# Notebook: VH and VL Mutations Against an EVE Domain-Containing Protein

## The surface under study

The antibody covers a patch of the target built from the end of a helix, part of a strand and several loops. The patch mixes aromatic and greasy side chains with both acidic and basic ones. The target is an EVE domain-containing protein from Cyanobacteriota, and the binder is an antibody Fv with a heavy chain (VH) and a light chain (VL). Every structure and every binding outcome below is computed, not measured. Residues are numbered sequentially along each chain.

Target sequence: MAYWLLKSEPHVYSYADLERDRQTIWDGVNNNLALKYIRTMQPKDLALIYHTGDERRAIGIAEVISLPYVDPKLDDPKRAVVDVKAVRSLPQPVTLAQIKQDPDFEGFDLIRISRLSVVPVSEVHWQKILKLAEL

Starting design, VH and VL: VH: EVQLVESGGGLVQPGGSLRLSCATSGYYSSSGVTHWVRQAPGKGLEWVASIEYSGSKTNYNQRFKGRFTISLDKSKRTAYLQMNSLRAEDTAVYYCASVGIMSKTYWGQGTLVTVSS VL: DIQMTQSPSSLSASVGDRVTITCRASQSLDDIVLTFLHWYQQKPGKAPKVLISYANRLKSGVPSRFSGSGSGTDFTLTISSLQPEDFATYYCQHSLVYPYTFGQGTKVEIK

Predicted starting complex, target first:
Amino acid sequence: MAYWLLKSEPHVYSYADLERDRQTIWDGVNNNLALKYIRTMQPKDLALIYHTGDERRAIGIAEVISLPYVDPKLDDPKRAVVDVKAVRSLPQPVTLAQIKQDPDFEGFDLIRISRLSVVPVSEVHWQKILKLAEL
Amino acid sequence: EVQLVESGGGLVQPGGSLRLSCATSGYYSSSGVTHWVRQAPGKGLEWVASIEYSGSKTNYNQRFKGRFTISLDKSKRTAYLQMNSLRAEDTAVYYCASVGIMSKTYWGQGTLVTVSS
Amino acid sequence: DIQMTQSPSSLSASVGDRVTITCRASQSLDDIVLTFLHWYQQKPGKAPKVLISYANRLKSGVPSRFSGSGSGTDFTLTISSLQPEDFATYYCQHSLVYPYTFGQGTKVEIK
Repeated sequence: MAYWLLKSEPHVYSYADLERDRQTIWDGVNNNLALKYIRTMQPKDLALIYHTGDERRAIGIAEVISLPYVDPKLDDPKRAVVDVKAVRSLPQPVTLAQIKQDPDFEGFDLIRISRLSVVPVSEVHWQKILKLAEL
Repeated sequence: EVQLVESGGGLVQPGGSLRLSCATSGYYSSSGVTHWVRQAPGKGLEWVASIEYSGSKTNYNQRFKGRFTISLDKSKRTAYLQMNSLRAEDTAVYYCASVGIMSKTYWGQGTLVTVSS
Repeated sequence: DIQMTQSPSSLSASVGDRVTITCRASQSLDDIVLTFLHWYQQKPGKAPKVLISYANRLKSGVPSRFSGSGSGTDFTLTISSLQPEDFATYYCQHSLVYPYTFGQGTKVEIK
């Protein structure tokens, strides 16, 4: 089981939208490193859904429910996608500011690579985020 | 919120040409696809053509045999359907539809093309 | 080209009835993880609206009385308890390969 963080602009697709839909294709990723990470995902992997823009916070948990596959609306084999489903919202959102001020997150790619939309999360960082979220 | 607005429909004589526009407002995905779908009066839906936002991939329904050309102006966020050598059987409401991020689908309200002498 | 055949072409039913519409494709619409079959509703004078994508994925805002099932070549749209606002024409459509094609439509009338 691996842990991820998936970025989304909330006015485009929010965690509330994912809860309403129950599941969705997680597409729109075009960065090569992010696509490489998507191609390593497996069913049962967990992801934080992170709202970008003015919010800049993790807001909920999703589960990967498919193997990687090619975006079905495009004829481009490089555009890997997965399906995800909503699991639960975080009792307390976890902000980027909270993460940046905590030295336990040194080296976390959310901080290091600010434009990366698919971020691997170590188990240690995952558990720390859950604790900050009061889970 | 994404909105699609078609324009350019109207009355045209057989053998004439017409260019339809599909303007997109709101969020515009670089990984999106725009389609044209038509519906003759009292008939079902017929897929016409598609264009990926990249502009590198277009696809056509061969029933129109090169009479129709889809294109995209990214700076105007507008797709076009150039229709040439029009025939009476091309009379239809022409819809544009967009499939974007998270497979969200949007439809315009359509523009009527009437091909008649 | 893949041919899409719907049945019936039209039906009349009472409010509260369970309604079933079938769609058959001339070849399998299954791929590795997806089934490329979609259902649309179109009311008179309006643009089509997607109800169900990939055979069984209910679109956001669509009432739960709508459901889709099937795989391979045979698909079903079900309305579990027909409501007055469900008067419309329903289409199946595939997106497996170009050209995309629609079924001929099924007109649902309320008695």

In the starting model, VH covers target residues Val12, Tyr13, Trp26, Asp27 and the loop from Lys73 to Asp75. VH Met102 packs against Tyr13 and Trp26, while VH Lys57 forms a salt bridge with Asp75. VL covers Tyr69 and Pro72 with Val33, Leu34, Phe36 and Tyr54, and its Arg57 forms a salt bridge with Asp83. VL Ser60 hydrogen-bonds to Arg20 and Asp21. Each round below is compared with the running best, which at first is this starting design.

## VL Arg57→Leu

This mutation in CDR-L2 is predicted to weaken binding greatly, and the running best stays as it is. Before the change, Arg57 forms a salt bridge with target Asp83. With Leu57 the model no longer places the complex reliably, so no new contacts can be read. A likely reason is that leucine carries no charge and cannot pair with the aspartate.

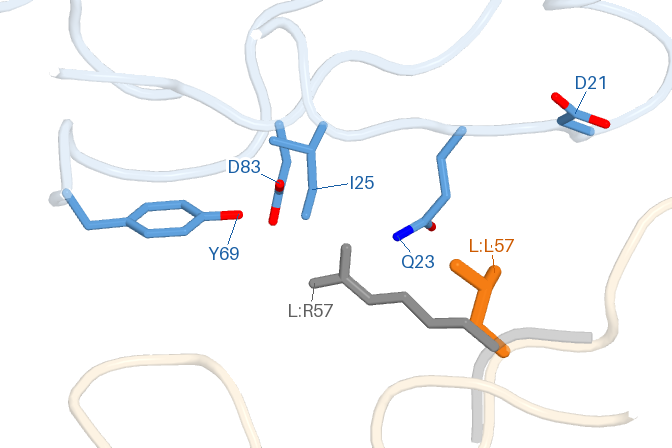
VL Arg57→Leu laid onto the earlier design's pose, near target Asp83, Tyr69, Ile25, Asp21 and Gln23; the old side chain is gray, the new one orange and the target's residues blue. Each close-up shows one of several predicted models, with close polar atoms joined by dashes; only those that persist from model to model count as bonds in the text.

## VL Phe36→Trp

Predicted affinity falls far below that of the running best with this CDR-L1 mutation, which is not kept. Phe36 packs against target Pro72. The tryptophan version yields no trustworthy arrangement of the two proteins. Both side chains are aromatic, so the larger size of tryptophan may be the problem.

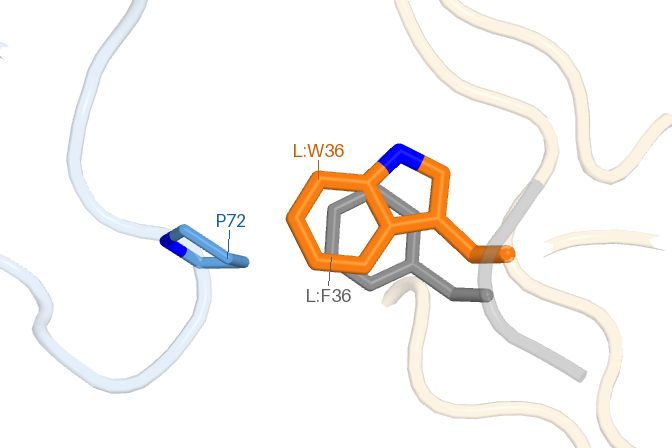
VL Phe36→Trp beside target Pro72.

## VH Ser103→Thr

Computed binding goes down sharply when this CDR-H3 serine becomes threonine, and the running best is unchanged. Ser103 makes only slight contact with target Ile25 and Asp27. The model gives no dependable pose for Thr103. Such a small change at a lightly used position doesn't obviously account for so large a loss, and the contacts leave it unexplained.

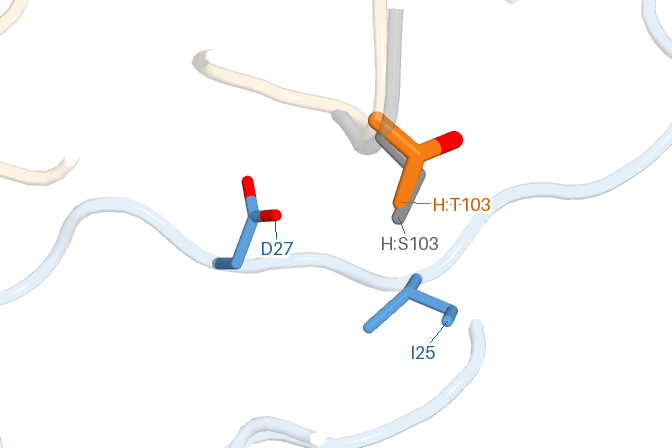
VH Ser103→Thr near target Ile25 and Asp27.

## VH Lys57→Asn

This CDR-H2 mutation is predicted to bind much worse, so Lys57 remains. The lysine packs on target Asp75 and forms a salt bridge with it. Once asparagine replaces it, the placement of the complex becomes uncertain. Asparagine is polar but neutral, so losing the charge attraction to Asp75 is a plausible cause.

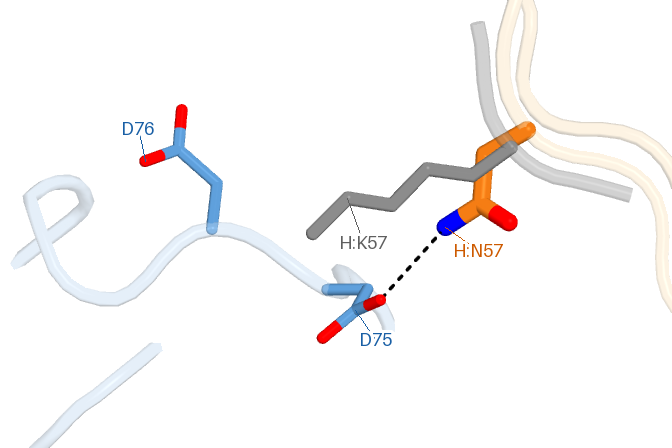
VH Lys57→Asn near target Asp75 and Asp76.

## VH Lys104→Glu

Reversing the charge here, in CDR-H3, is predicted to weaken binding by a large margin, and the mutation is dropped. Lys104 packs against target Tyr13, in a neighborhood that holds both acidic Asp17 and basic Arg20. No reliable pose emerges for Glu104. Repulsion between the new negative charge and Asp17 may contribute, although Arg20 could pull the other way.

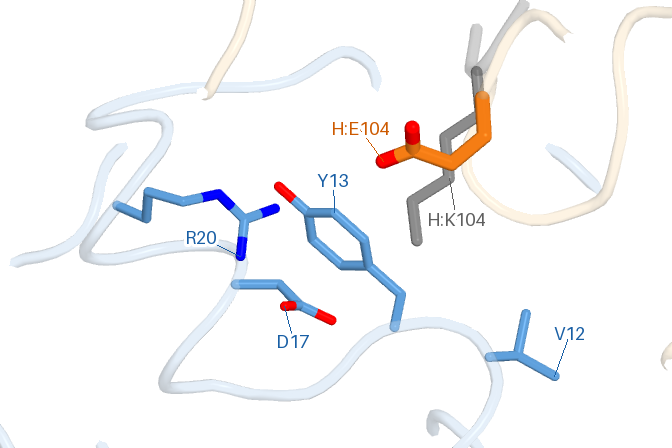
VH Lys104→Glu laid onto the earlier design's pose, near target Val12, Tyr13, Asp17 and Arg20.

## VH Tyr27→Met

In CDR-H1, this mutation is predicted to bind worse, a plain loss rather than a drastic one, and the running best stands. Tyr27 packs against target Val12. With Met27 the modelled complex is too uncertain to show what replaces that contact. Methionine is also greasy, so the loss may reflect the missing aromatic ring.

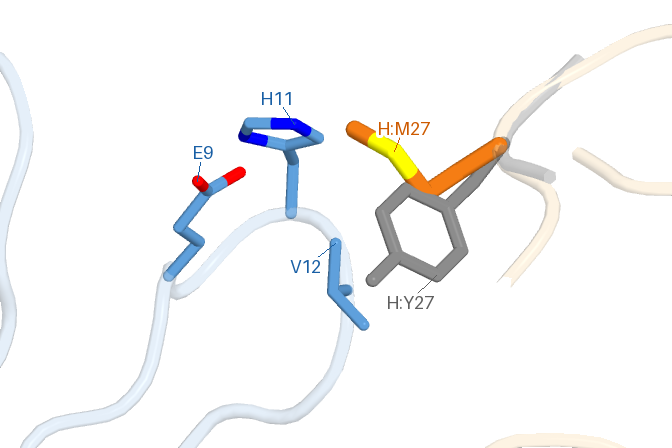
VH Tyr27→Met near target Val12, His11 and Glu9.

## VH Ser30→Asp

Predicted affinity increases with this CDR-H1 mutation, and Asp30 is carried forward in the new running best. Neither the old serine nor the new aspartate holds a steady contact with the target, so the contacts don't explain the gain. One possibility is a general attraction between the added negative charge and basic Arg79 in the nearby target surface.

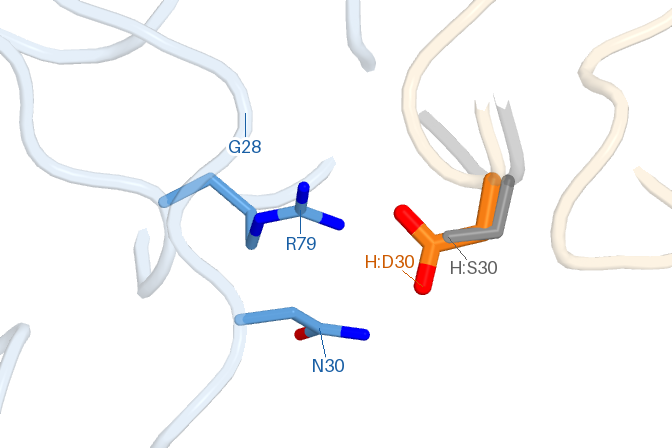
VH Ser30→Asp with target Gly28, Asn30 and Arg79 nearby.

## VH Met102→Glu

This CDR-H3 mutation is predicted to weaken binding greatly, and Met102 stays in the running best. The methionine packs on target Tyr13 and Trp26, and its backbone hydrogen-bonds to Asp27. The glutamate version leaves the model without a settled pose. A charged side chain is probably a poor replacement for a greasy one against two aromatic residues.

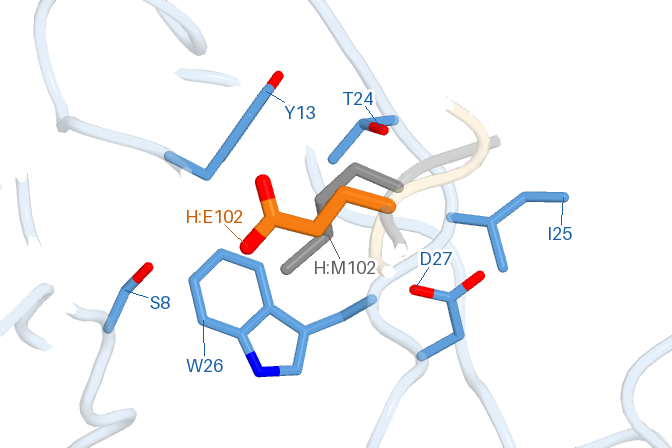
VH Met102→Glu laid onto the earlier design's pose, near target Tyr13, Trp26, Asp27, Ile25, Thr24 and Ser8.

## VH Lys104→Arg

Computed binding goes up with this CDR-H3 mutation, and Arg104 joins Asp30 in the running best. Lys104 packs on target Tyr13. Arg104 keeps that packing and adds a salt bridge with Asp17 and a hydrogen bond to the backbone of Val12, despite sitting close to the like charge of Arg20. Elsewhere, VH Ser31 gains a hydrogen bond to Arg79 and another, through its own backbone, to Lys73. The new pairing with Asp17 is the likeliest source of the gain.

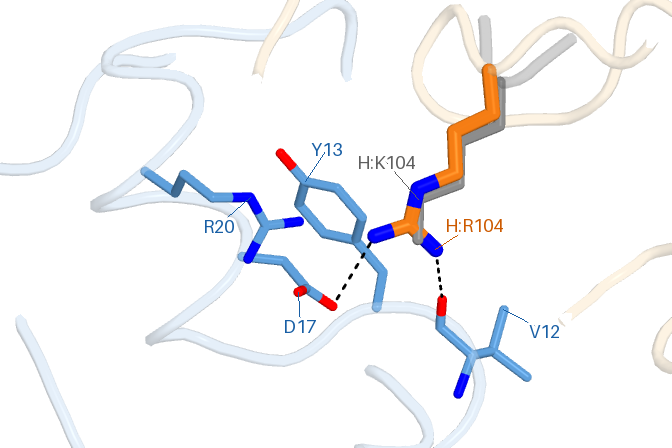
VH Lys104→Arg near target Asp17, Tyr13, Val12 and Arg20.

## VL Phe36→Tyr

This CDR-L1 mutation leaves predicted affinity about level, so the running best keeps Phe36. Tyrosine packs on target Pro72 just as phenylalanine does, and VL Tyr54 now packs on Pro72 too. The near-tie fits the similarity of the two side chains: both are aromatic and close in size.

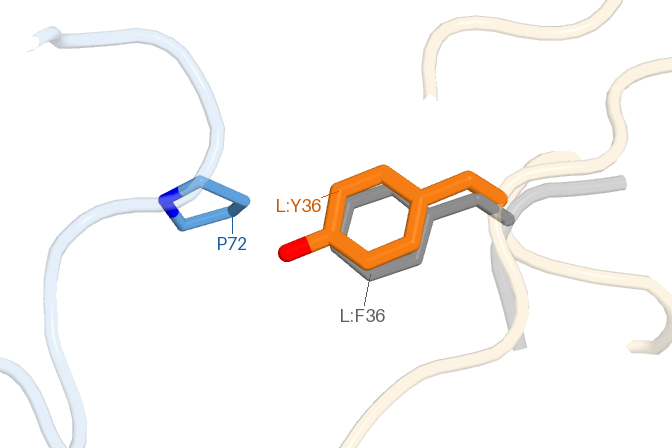
VL Phe36→Tyr beside target Pro72.

## VH Tyr53→His with VH Ser103→Asn

Together, these mutations in CDR-H2 and CDR-H3 are predicted to strengthen binding, and both enter the running best. Position 53 has no steady target contact before or after. At position 103, slight contact with target Ile25 and Asp27 becomes slight contact with Thr24 and Ile25. Around them, VL Tyr54 moves its packing from Ile25 to Pro72, and VH Ile101 no longer packs on Val12. These modest shifts don't clearly explain the gain, and since the two changes arrive together, neither can be credited alone.

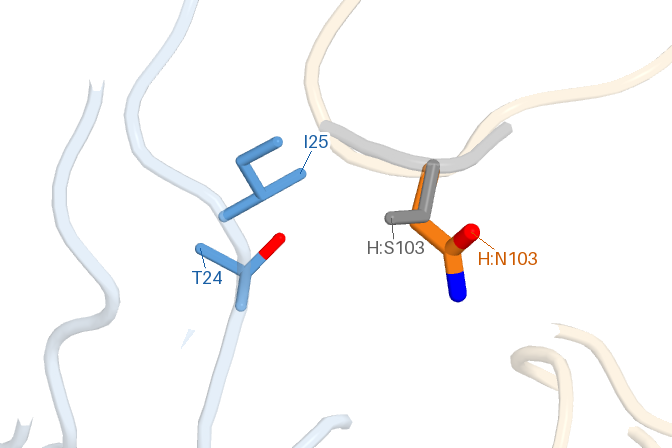
VH Ser103→Asn, one of the two mutations in this round, near target Thr24 and Ile25.

## VL Tyr54→Met

This CDR-L2 mutation is predicted to bind worse, and Tyr54 is retained. Methionine still packs on target Pro72 as the tyrosine does, but VL Val33 no longer packs on Tyr69. Losing the aromatic ring beside the proline may matter here, even though the contact itself survives.

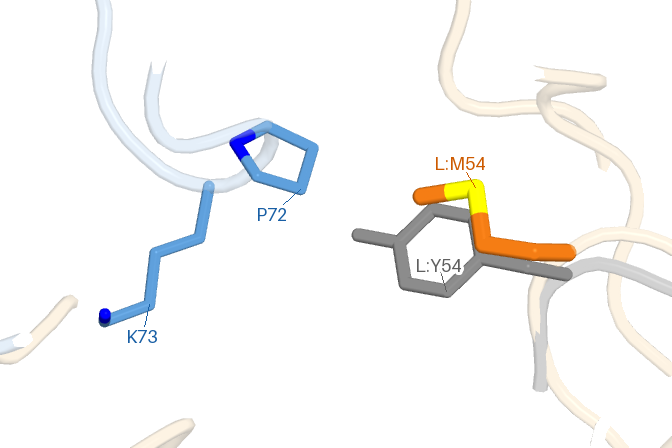
VL Tyr54→Met near target Pro72 and Lys73.

## VL Phe36→Tyr, on the updated design

Tried again now that His53 and Asn103 are in place, this mutation once more makes almost no difference to predicted affinity, and Phe36 stays. Tyr36 keeps the packing on target Pro72, while VH Ile101 again packs on Val12. The extra contact brings no clear benefit. As before, two aromatic side chains of similar size appear interchangeable.

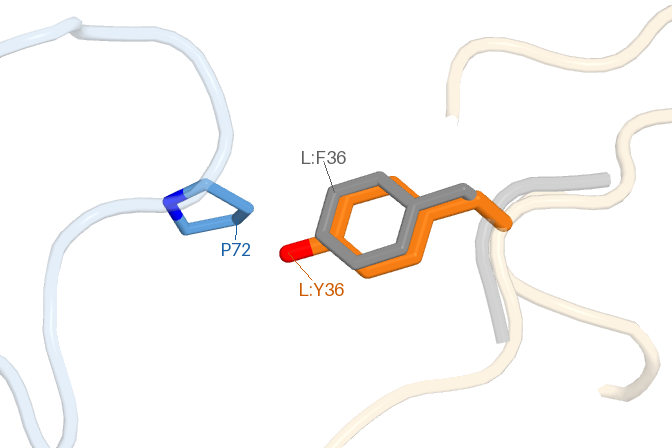
VL Phe36→Tyr beside target Pro72, in the updated design.

## VH Gly100→Met with VL Asn56→Ser

This pair, in CDR-H3 and CDR-L2, gives computed binding roughly equal to that of the running best, and neither mutation is adopted. Position 100 makes only slight contact with target Asp27 and Lys73, with glycine or methionine alike. Position 56 has no steady contact in either form. VH Ile101 regains its packing on Val12, again without a clear benefit. Little changes at the two sites, which fits the flat result, though opposing effects could also cancel.

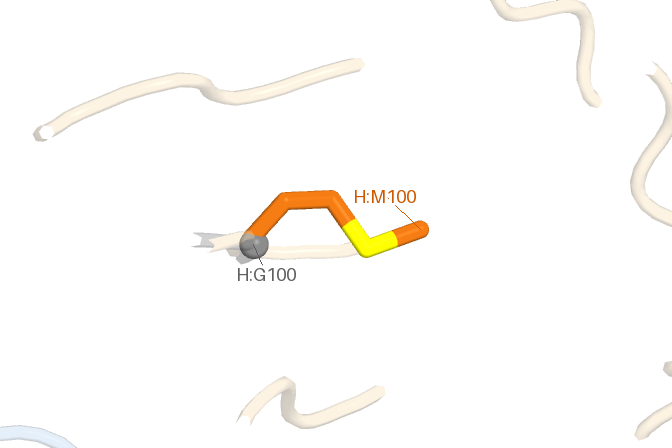
VH Gly100→Met, one of the two mutations in this round, with no target residue close enough to be drawn.

## VH Ser31→Gln with VH Gly100→Asp

This pair, in CDR-H1 and CDR-H3, is predicted to weaken binding greatly, and the running best is kept. Ser31 hydrogen-bonds to target Arg79 and, through its backbone, to Lys73. In the variant the whole binder sits differently: Gln31 hydrogen-bonds to the backbone of Gly107 instead, and Asp100 has no steady contact where Gly100 touches Asp27 and Lys73 lightly. The new pose gives up Ser31's earlier bonds, but the round cannot say which mutation causes the shift.

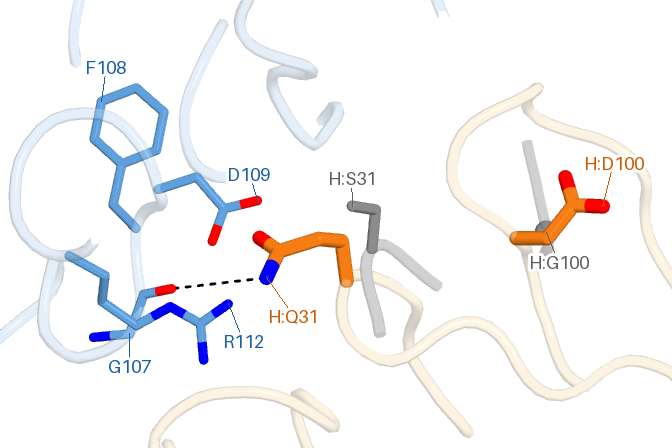
VH Ser31→Gln and Gly100→Asp, with the old binder laid onto the new pose, near target Gly107, Phe108, Asp109 and Arg112.

## The best design

The overall best is the design carrying VH Ser30→Asp, Tyr53→His, Ser103→Asn and Lys104→Arg, with VL unchanged. Its predicted affinity is far higher than that of the starting design, and its modelled interface is confident.

Final design, VH and VL: VH: EVQLVESGGGLVQPGGSLRLSCATSGYYSDSGVTHWVRQAPGKGLEWVASIEHSGSKTNYNQRFKGRFTISLDKSKRTAYLQMNSLRAEDTAVYYCASVGIMNRTYWGQGTLVTVSS VL: DIQMTQSPSSLSASVGDRVTITCRASQSLDDIVLTFLHWYQQKPGKAPKVLISYANRLKSGVPSRFSGSGSGTDFTLTISSLQPEDFATYYCQHSLVYPYTFGQGTKVEIK

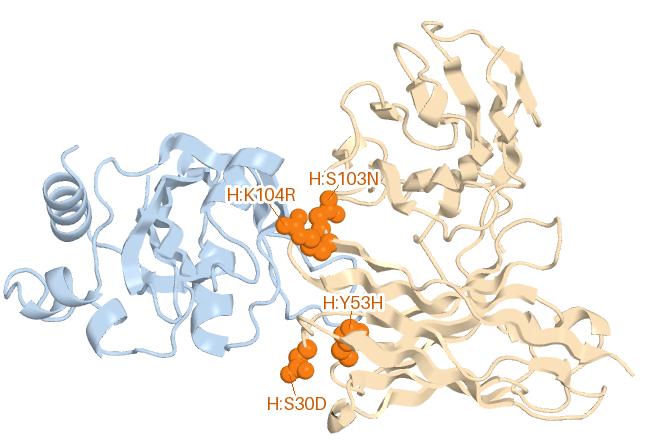
The whole final complex, with the target in pale blue, the binder in pale orange and the side chains that differ from the start as orange spheres.

## What this target wants from a binder

The predictions favor matching charges at the edges of the site. VH position 104 does best with arginine, which can pair with target Asp17; lysine is weaker there and glutamate much worse. A positive side chain is also preferred at VH 57, facing Asp75, and at VL 57, facing Asp83. The neutral replacements tried at those two positions are both predicted to be costly.

Between these charges, the predictions favor greasy and aromatic side chains. VH Met102 suits Tyr13 and Trp26, where glutamate is strongly disfavored. Tyrosine is preferred over methionine at VH 27, against Val12, and at VL 54, against Pro72. VL 36 accepts phenylalanine or tyrosine beside Pro72, but not the larger tryptophan.

Other lessons are less certain. Aspartate at VH 30 helps without a visible contact. At VH 103, threonine alone is unfavorable, while asparagine is part of a gain shared with His53. VH Ser31 makes useful-looking bonds, but its replacement was tried only alongside Asp100, so their effects can't be separated. VH Glu52 and VL Ser60 also contact the target in the final model, but no substitution tests them here.